Side-chain replacements in a minibinder against the ThiamineS protein

The target is the ThiamineS protein from Bacillota, with the sequence: MPGLRPKGEVTAMARIELRAFGPLMKIFSHRGWPFPLHVEIAPGDTPGTLLKRLEIPEEQVEVVFVNGRVEKMSHPLQDGDRVAFVPPGIPSIHRVMLGFYGKKQ

The starting binder has the sequence: SRERRRIIERLKRLIRKNGKPGSENKEIIEEMLEFVLEDAGSIDEETVRFFSRLLRRNGINPKPVIEELRQLA

Co-folded model of the target and the binder:
Amino acid sequence: MPGLRPKGEVTAMARIELRAFGPLMKIFSHRGWPFPLHVEIAPGDTPGTLLKRLEIPEEQVEVVFVNGRVEKMSHPLQDGDRVAFVPPGIPSIHRVMLGFYGKKQ
Amino acid sequence: SRERRRIIERLKRLIRKNGKPGSENKEIIEEMLEFVLEDAGSIDEETVRFFSRLLRRNGINPKPVIEELRQLA
């Protein structure tokens, strides 16, 4: 049901390719989603707004990759982006540096 | 490219060879690394630091992996 749009008046919508790692892949399988999931996006969409729209709790994602780079949840998405969500507990348990907090935030 | 694919496979072998029990995390690390390298023309230092910490946390000596990754940056 998500992504329904009028045909004939709007050409191609911007889309991204979404993957998830580890336990997050169970969400895809439980929902019957393909791997990867292609998701329509609008200008201003970010990994954060995408998570909300897909009803994936933000606390289930610790790190986001966009096009092979660690990016913030506020990073603007563009047509053709390759996005991946990484769950907590894989990247690090004990962080004292702000590098990942900065990207996650 | 063929060189990039060879680097990816070499990195995956390093991870498999040096990992502690907890194979689930090793496979996830390999998948993340392949995902990153298939797309990126270059890799920034923040991503390199991410993998360095990830590998170390999982009992894998990060130095040879990081040296390979930096050749792609």

Every complex described here is a computed model, and every binding outcome is a prediction drawn from such models, not a measurement.

The first step makes the replacement E31V in the binder's second helix, and predicted affinity decreases sharply. The glutamate lies against target F21, whereas the variant cannot be placed reliably on the target. A short, branched valine may reach the ring poorly and suit the helix less well. The starting design remains the running best.

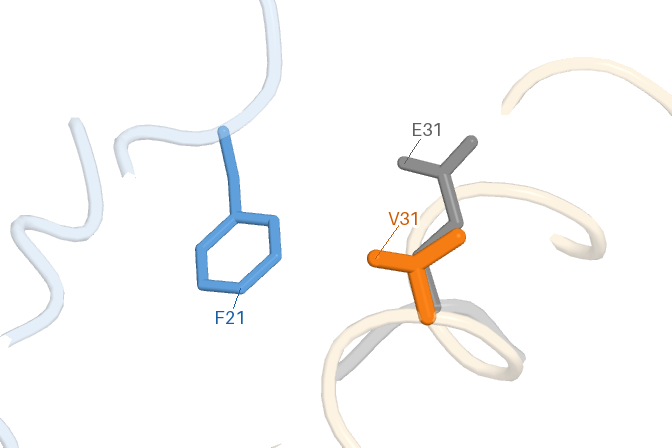
E31V beside target F21, with the old side chain in gray, the new one in orange and target residues in blue. In every panel, a dashed line is a polar contact in that particular model; some don't hold up in repeat predictions, and the text doesn't count them.

Pairing M32F with D39E brings a large decrease in predicted affinity. Binder M32 rests on target F21 and V86, while binder D39 touches target N67 and forms a salt bridge with R82. The variant has no dependable binding mode, and this step alone cannot apportion the loss.

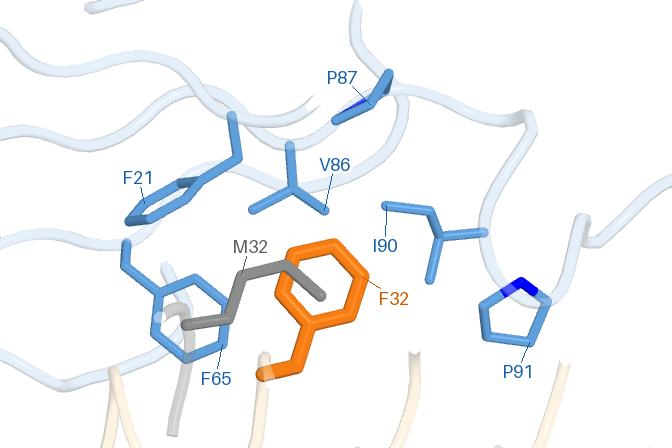
M32F among target residues including F21, F65 and V86.

With D39E alone, predicted affinity decreases. The longer acid keeps the salt bridge to target R82 and also reaches G68, so the contacts do not explain the decline. The loss is milder than with the pair, suggesting that a rigid ring at binder position 32 adds a cost of its own.

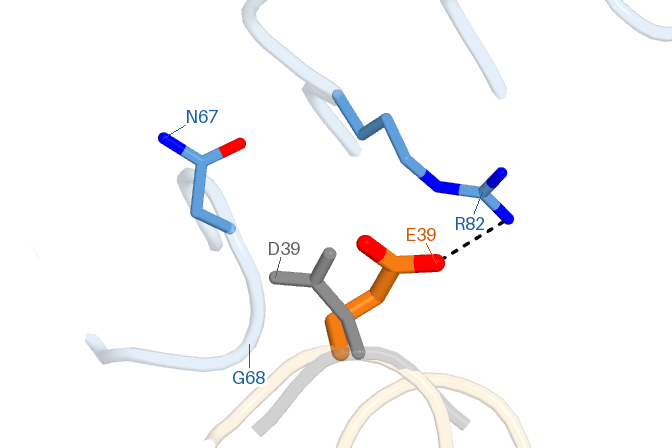
D39E with target N67, G68 and R82.

Next comes F50K, in the binder's third helix, and predicted affinity decreases steeply. The phenylalanine covers a hydrophobic patch formed by target V63, F65 and V70. Lysine would bring a charge onto that surface, which may be why no convincing complex emerges.

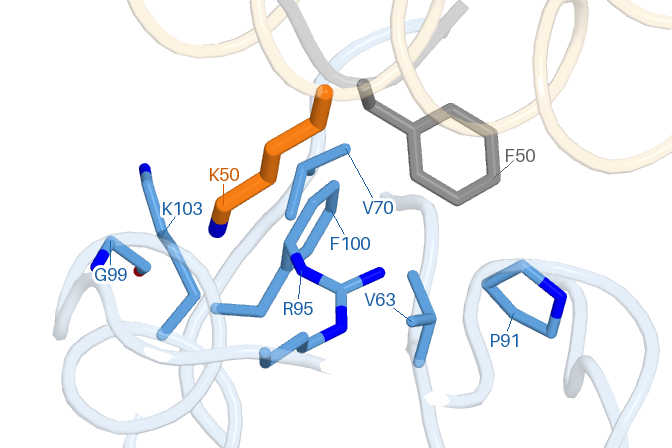
F50K overlaid on the earlier pose, near target V63, V70 and P91.

M32W together with A40L greatly decreases predicted affinity and leaves the binder's placement uncertain. Tryptophan may be too bulky for the space that flexible methionine fills beside target F21 and V86. Binder A40 has no lasting target contact, but enlarging this loop residue could also contribute.

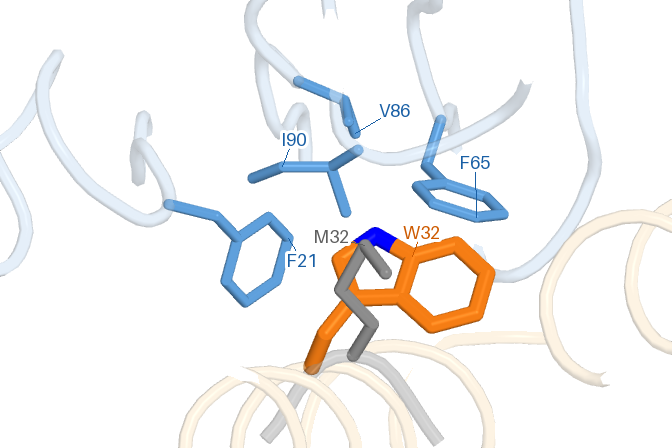
M32W overlaid on the earlier pose, with target F21, F65, V86 and I90.

Under I28A and D39L, predicted affinity decreases. Alanine shortens a side chain that meets target G22 and I90, and leucine cannot make a polar bond to target R82. Either could matter, and the modelled arrangement is too uncertain to say which. The running best is still the starting design.

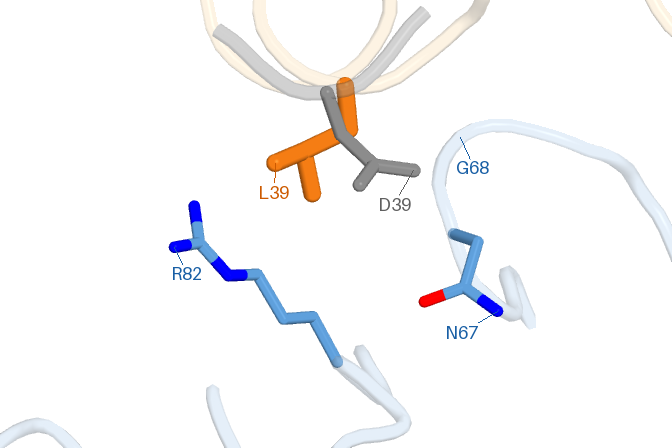
D39L next to target N67, G68 and R82.

The replacement F35W increases predicted affinity. Phenylalanine already lies across target R19, F21, R82 and A84, and the larger indole extends to F65 and V83, plausibly covering this largely strand-built surface more fully. Binder E31 also gains a salt bridge to target R19, and binder R57 and N58 meet target P91. This variant becomes the running best.

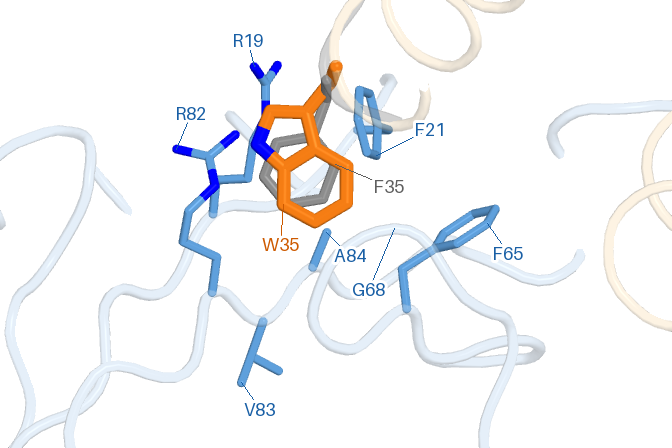
F35W amid target R19, F21, F65, R82, V83 and A84.

On that background, N58V causes a large decrease in predicted affinity. Asparagine leans on target P91, but valine finds no consistent partner. Binder L54 also loses target P91, and binder E31 loses its salt bridge, suggesting a wider shift of the interface.

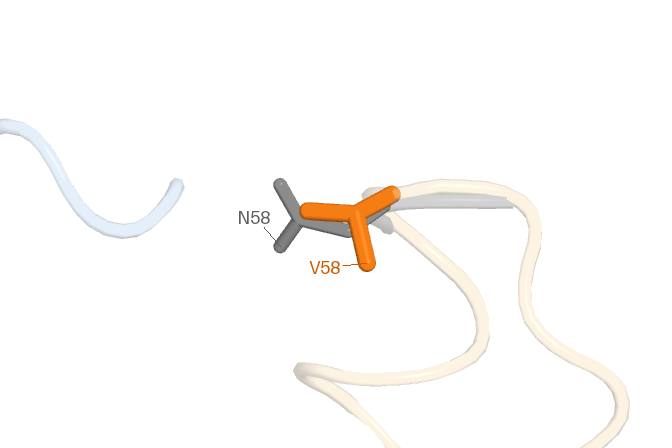
N58V, with the earlier binder overlaid on the new pose.

When E46T and F50L are combined, predicted affinity decreases sharply. Threonine retains the contact with target V70, whereas leucine holds only target V63 and gives up F65 and V70. The hydrogen bond from binder T47 to the target V70 backbone also disappears. Poorer coverage of the hydrophobic patch is a likely cause, although neither replacement is tested alone.

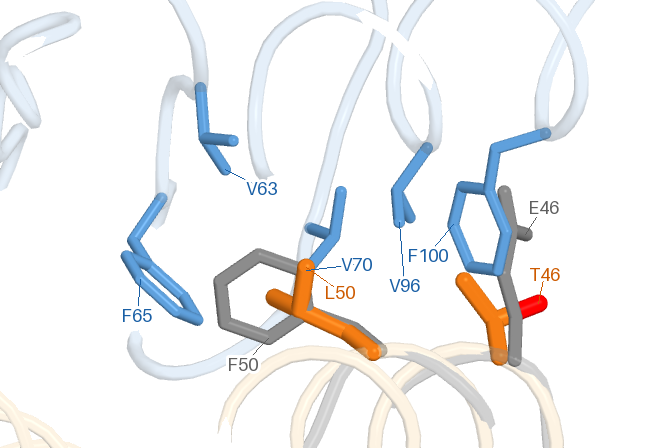
F50L and E46T near target V63, F65 and V70, with the earlier binder overlaid on the new pose.

The next step joins E31L to E38D, and predicted affinity decreases greatly. Leucine cannot reproduce the salt bridge from binder E31 to target R19, while binder E38 only grazes target R82 before it is shortened. Without a trustworthy model of the variant complex, the lost salt bridge is only one possible explanation.

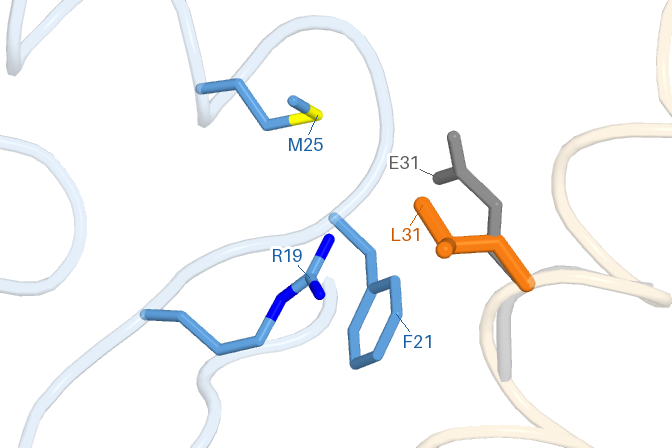
E31L overlaid on the earlier pose, beside target R19, F21 and M25.

With E24K and N58F, the decrease in predicted affinity is large. Binder position 24 makes no regular target contact in either form, and the new phenylalanine merely brushes target I90 where asparagine rested on P91. Binder I28 also loses target G22 and I90, so the ring may disturb this edge, though the charge reversal cannot be excluded.

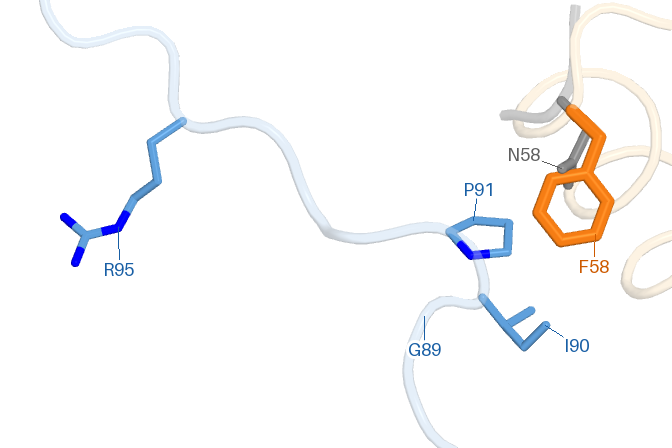
N58F near target G89, I90, P91 and R95.

Combining the reversion W35F with E46N leaves predicted affinity essentially unchanged. Phenylalanine keeps most of the tryptophan's partners, here including target F65, while the asparagine scarcely reaches target V70. Either aromatic ring therefore seems workable, and tryptophan's advantage may depend on context. The running best keeps W35 and E46.

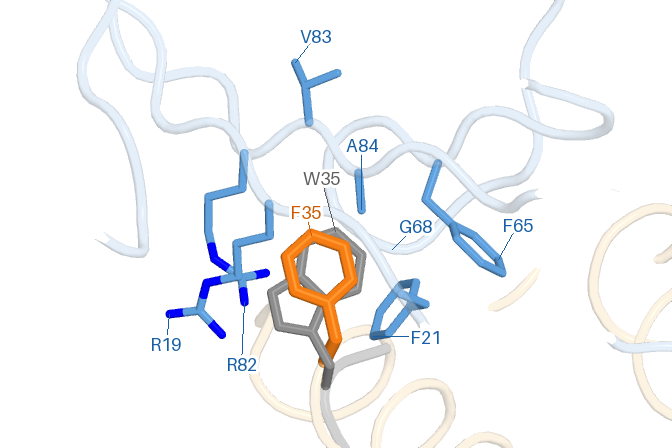
W35F with target R19, F21, F65, R82 and A84.

T47I decreases predicted affinity steeply. The threonine hydrogen-bonds to the backbone of target V70, and the variant has no well-defined bound position. Isoleucine lacks a hydroxyl and adds bulk, so it probably leaves that backbone group without a partner.

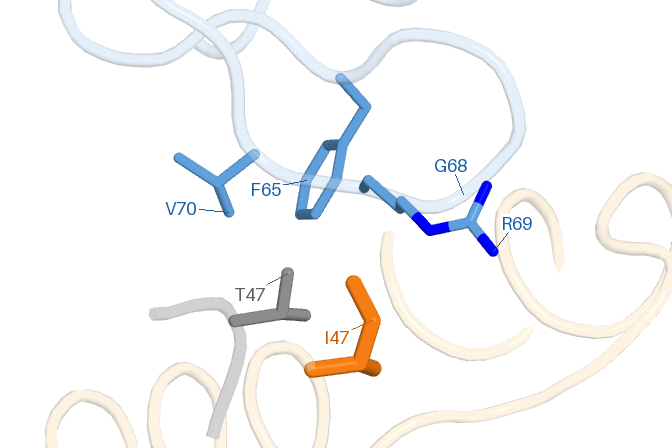
T47I beside target F65, G68, R69 and V70.

At the neighbouring binder position, V48I increases predicted affinity. Neither side chain engages the target persistently, and binder R57 loses its contact with target P91, so the interface offers no explanation. The extra carbon may improve packing within the binder. I48 joins W35 in the running best.

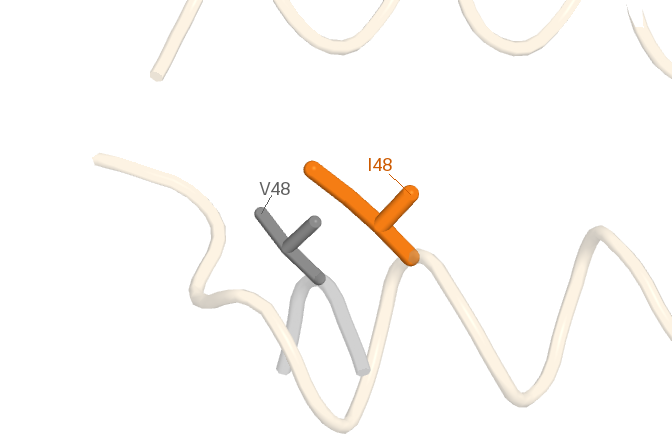
V48I, with no target residue near enough to be shown.

After W35D, predicted affinity decreases sharply. Of the broad surface beneath the tryptophan, aspartate retains only target F21, and binder E38 loses a salt bridge to target R82. Despite the nearby target arginines, a small acid appears to be no substitute for an aromatic face.

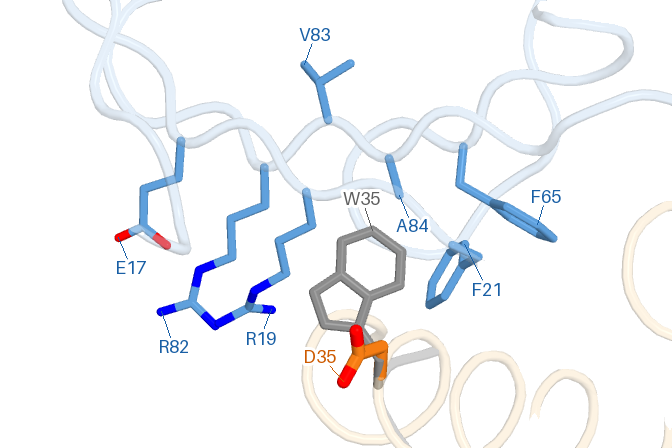
W35D among target residues including R19, F21, F65 and R82.

Introducing D39N with R53N increases predicted affinity. The aspartate's salt bridge to target R82 and its contacts with N67 and G68 give way to a hydrogen bond from asparagine to R82, while binder W35 and A40 settle against target G68. A neutral amide may allow a closer fit there. Binder position 53 has no sustained target contact before or after but could act indirectly, and both replacements are carried forward.

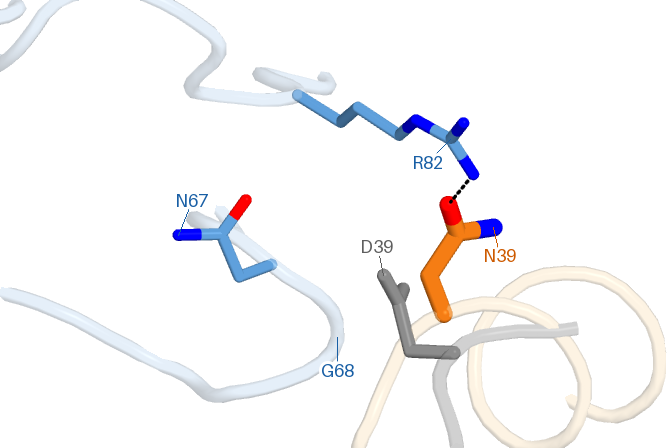
D39N alongside target N67, G68 and R82.

With F50V, predicted affinity decreases. Like leucine earlier, valine reaches target V63 but not F65 or V70, and binder T47 again loses its hydrogen bond. The patch seems to need the ring's reach as well as its hydrophobicity, and F50 stays.

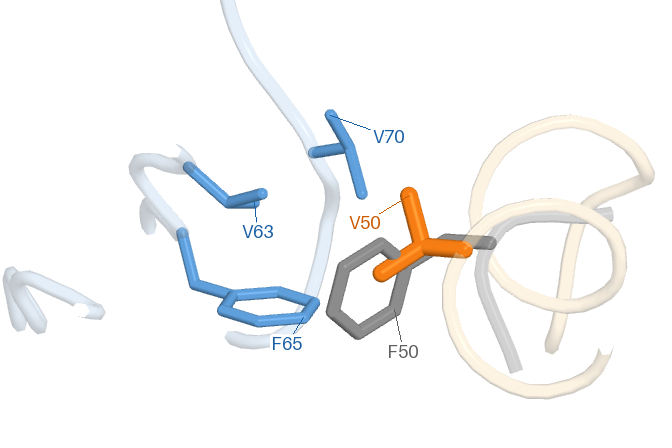
F50V facing target V63, F65 and V70.

Together, L54A and R57S increase predicted affinity. Binder position 54 moves from target I90 to P91, and the serine keeps the arginine's contact with target P91 while adding a hydrogen bond to the S92 backbone. Binder N25 now bonds to the backbone of target G89, and binder I29 meets target I90. Smaller side chains may let this target loop sit closer, although their separate effects are unknown. Both are retained.

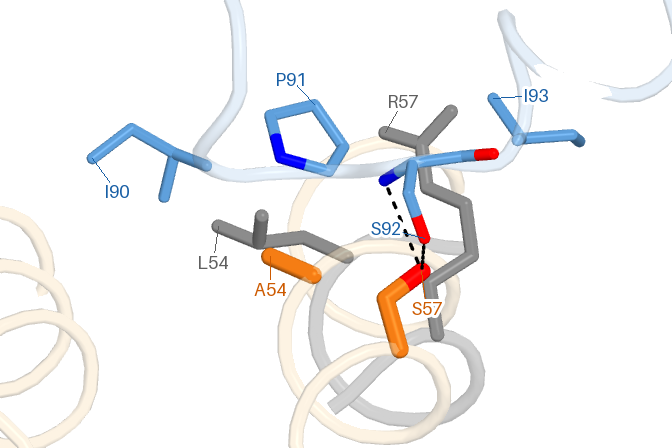
L54A and R57S with target I90, P91, S92 and I93.

The best design overall carries F35W, D39N, V48I, R53N, L54A and R57S. Its predicted affinity is far above that of the starting design, and its interface is modelled with confidence.

Its sequence is: SRERRRIIERLKRLIRKNGKPGSENKEIIEEMLEWVLENAGSIDEETIRFFSNALRSNGINPKPVIEELRQLA

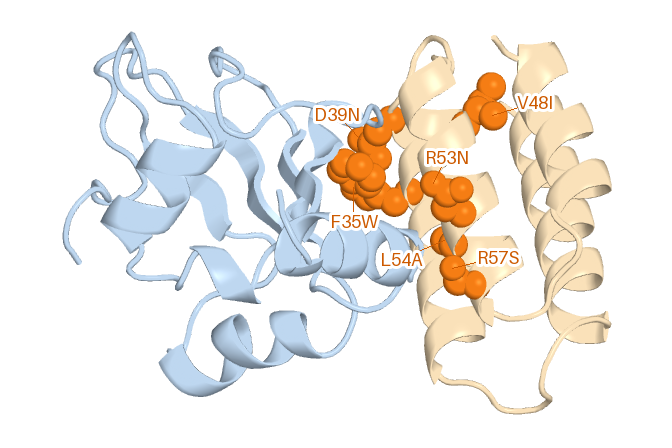
The whole final complex, with the target in pale blue, the binder in pale orange and side chains that differ from the start as orange spheres.

Against this target, the predictions favor aromatic anchors on the binder: tryptophan or possibly phenylalanine at position 35, over target R19, F21, F65 and R82, and phenylalanine at 50, over target V63, F65 and V70. Around them they favor keeping the binder's flexible M32, its E31 beside target F21, its T47 for the bond to the target backbone, and its N58 beside target I90 and P91. They also favor isoleucine at binder position 48 and, on the evidence of paired replacements, a short neutral amide at 39 and small residues at 54 and 57. They disfavor non-aromatic residues at either anchor, large rings at 32, glutamate at 39, and hydrophobic replacements for the polar side chains at 31, 47 and 58.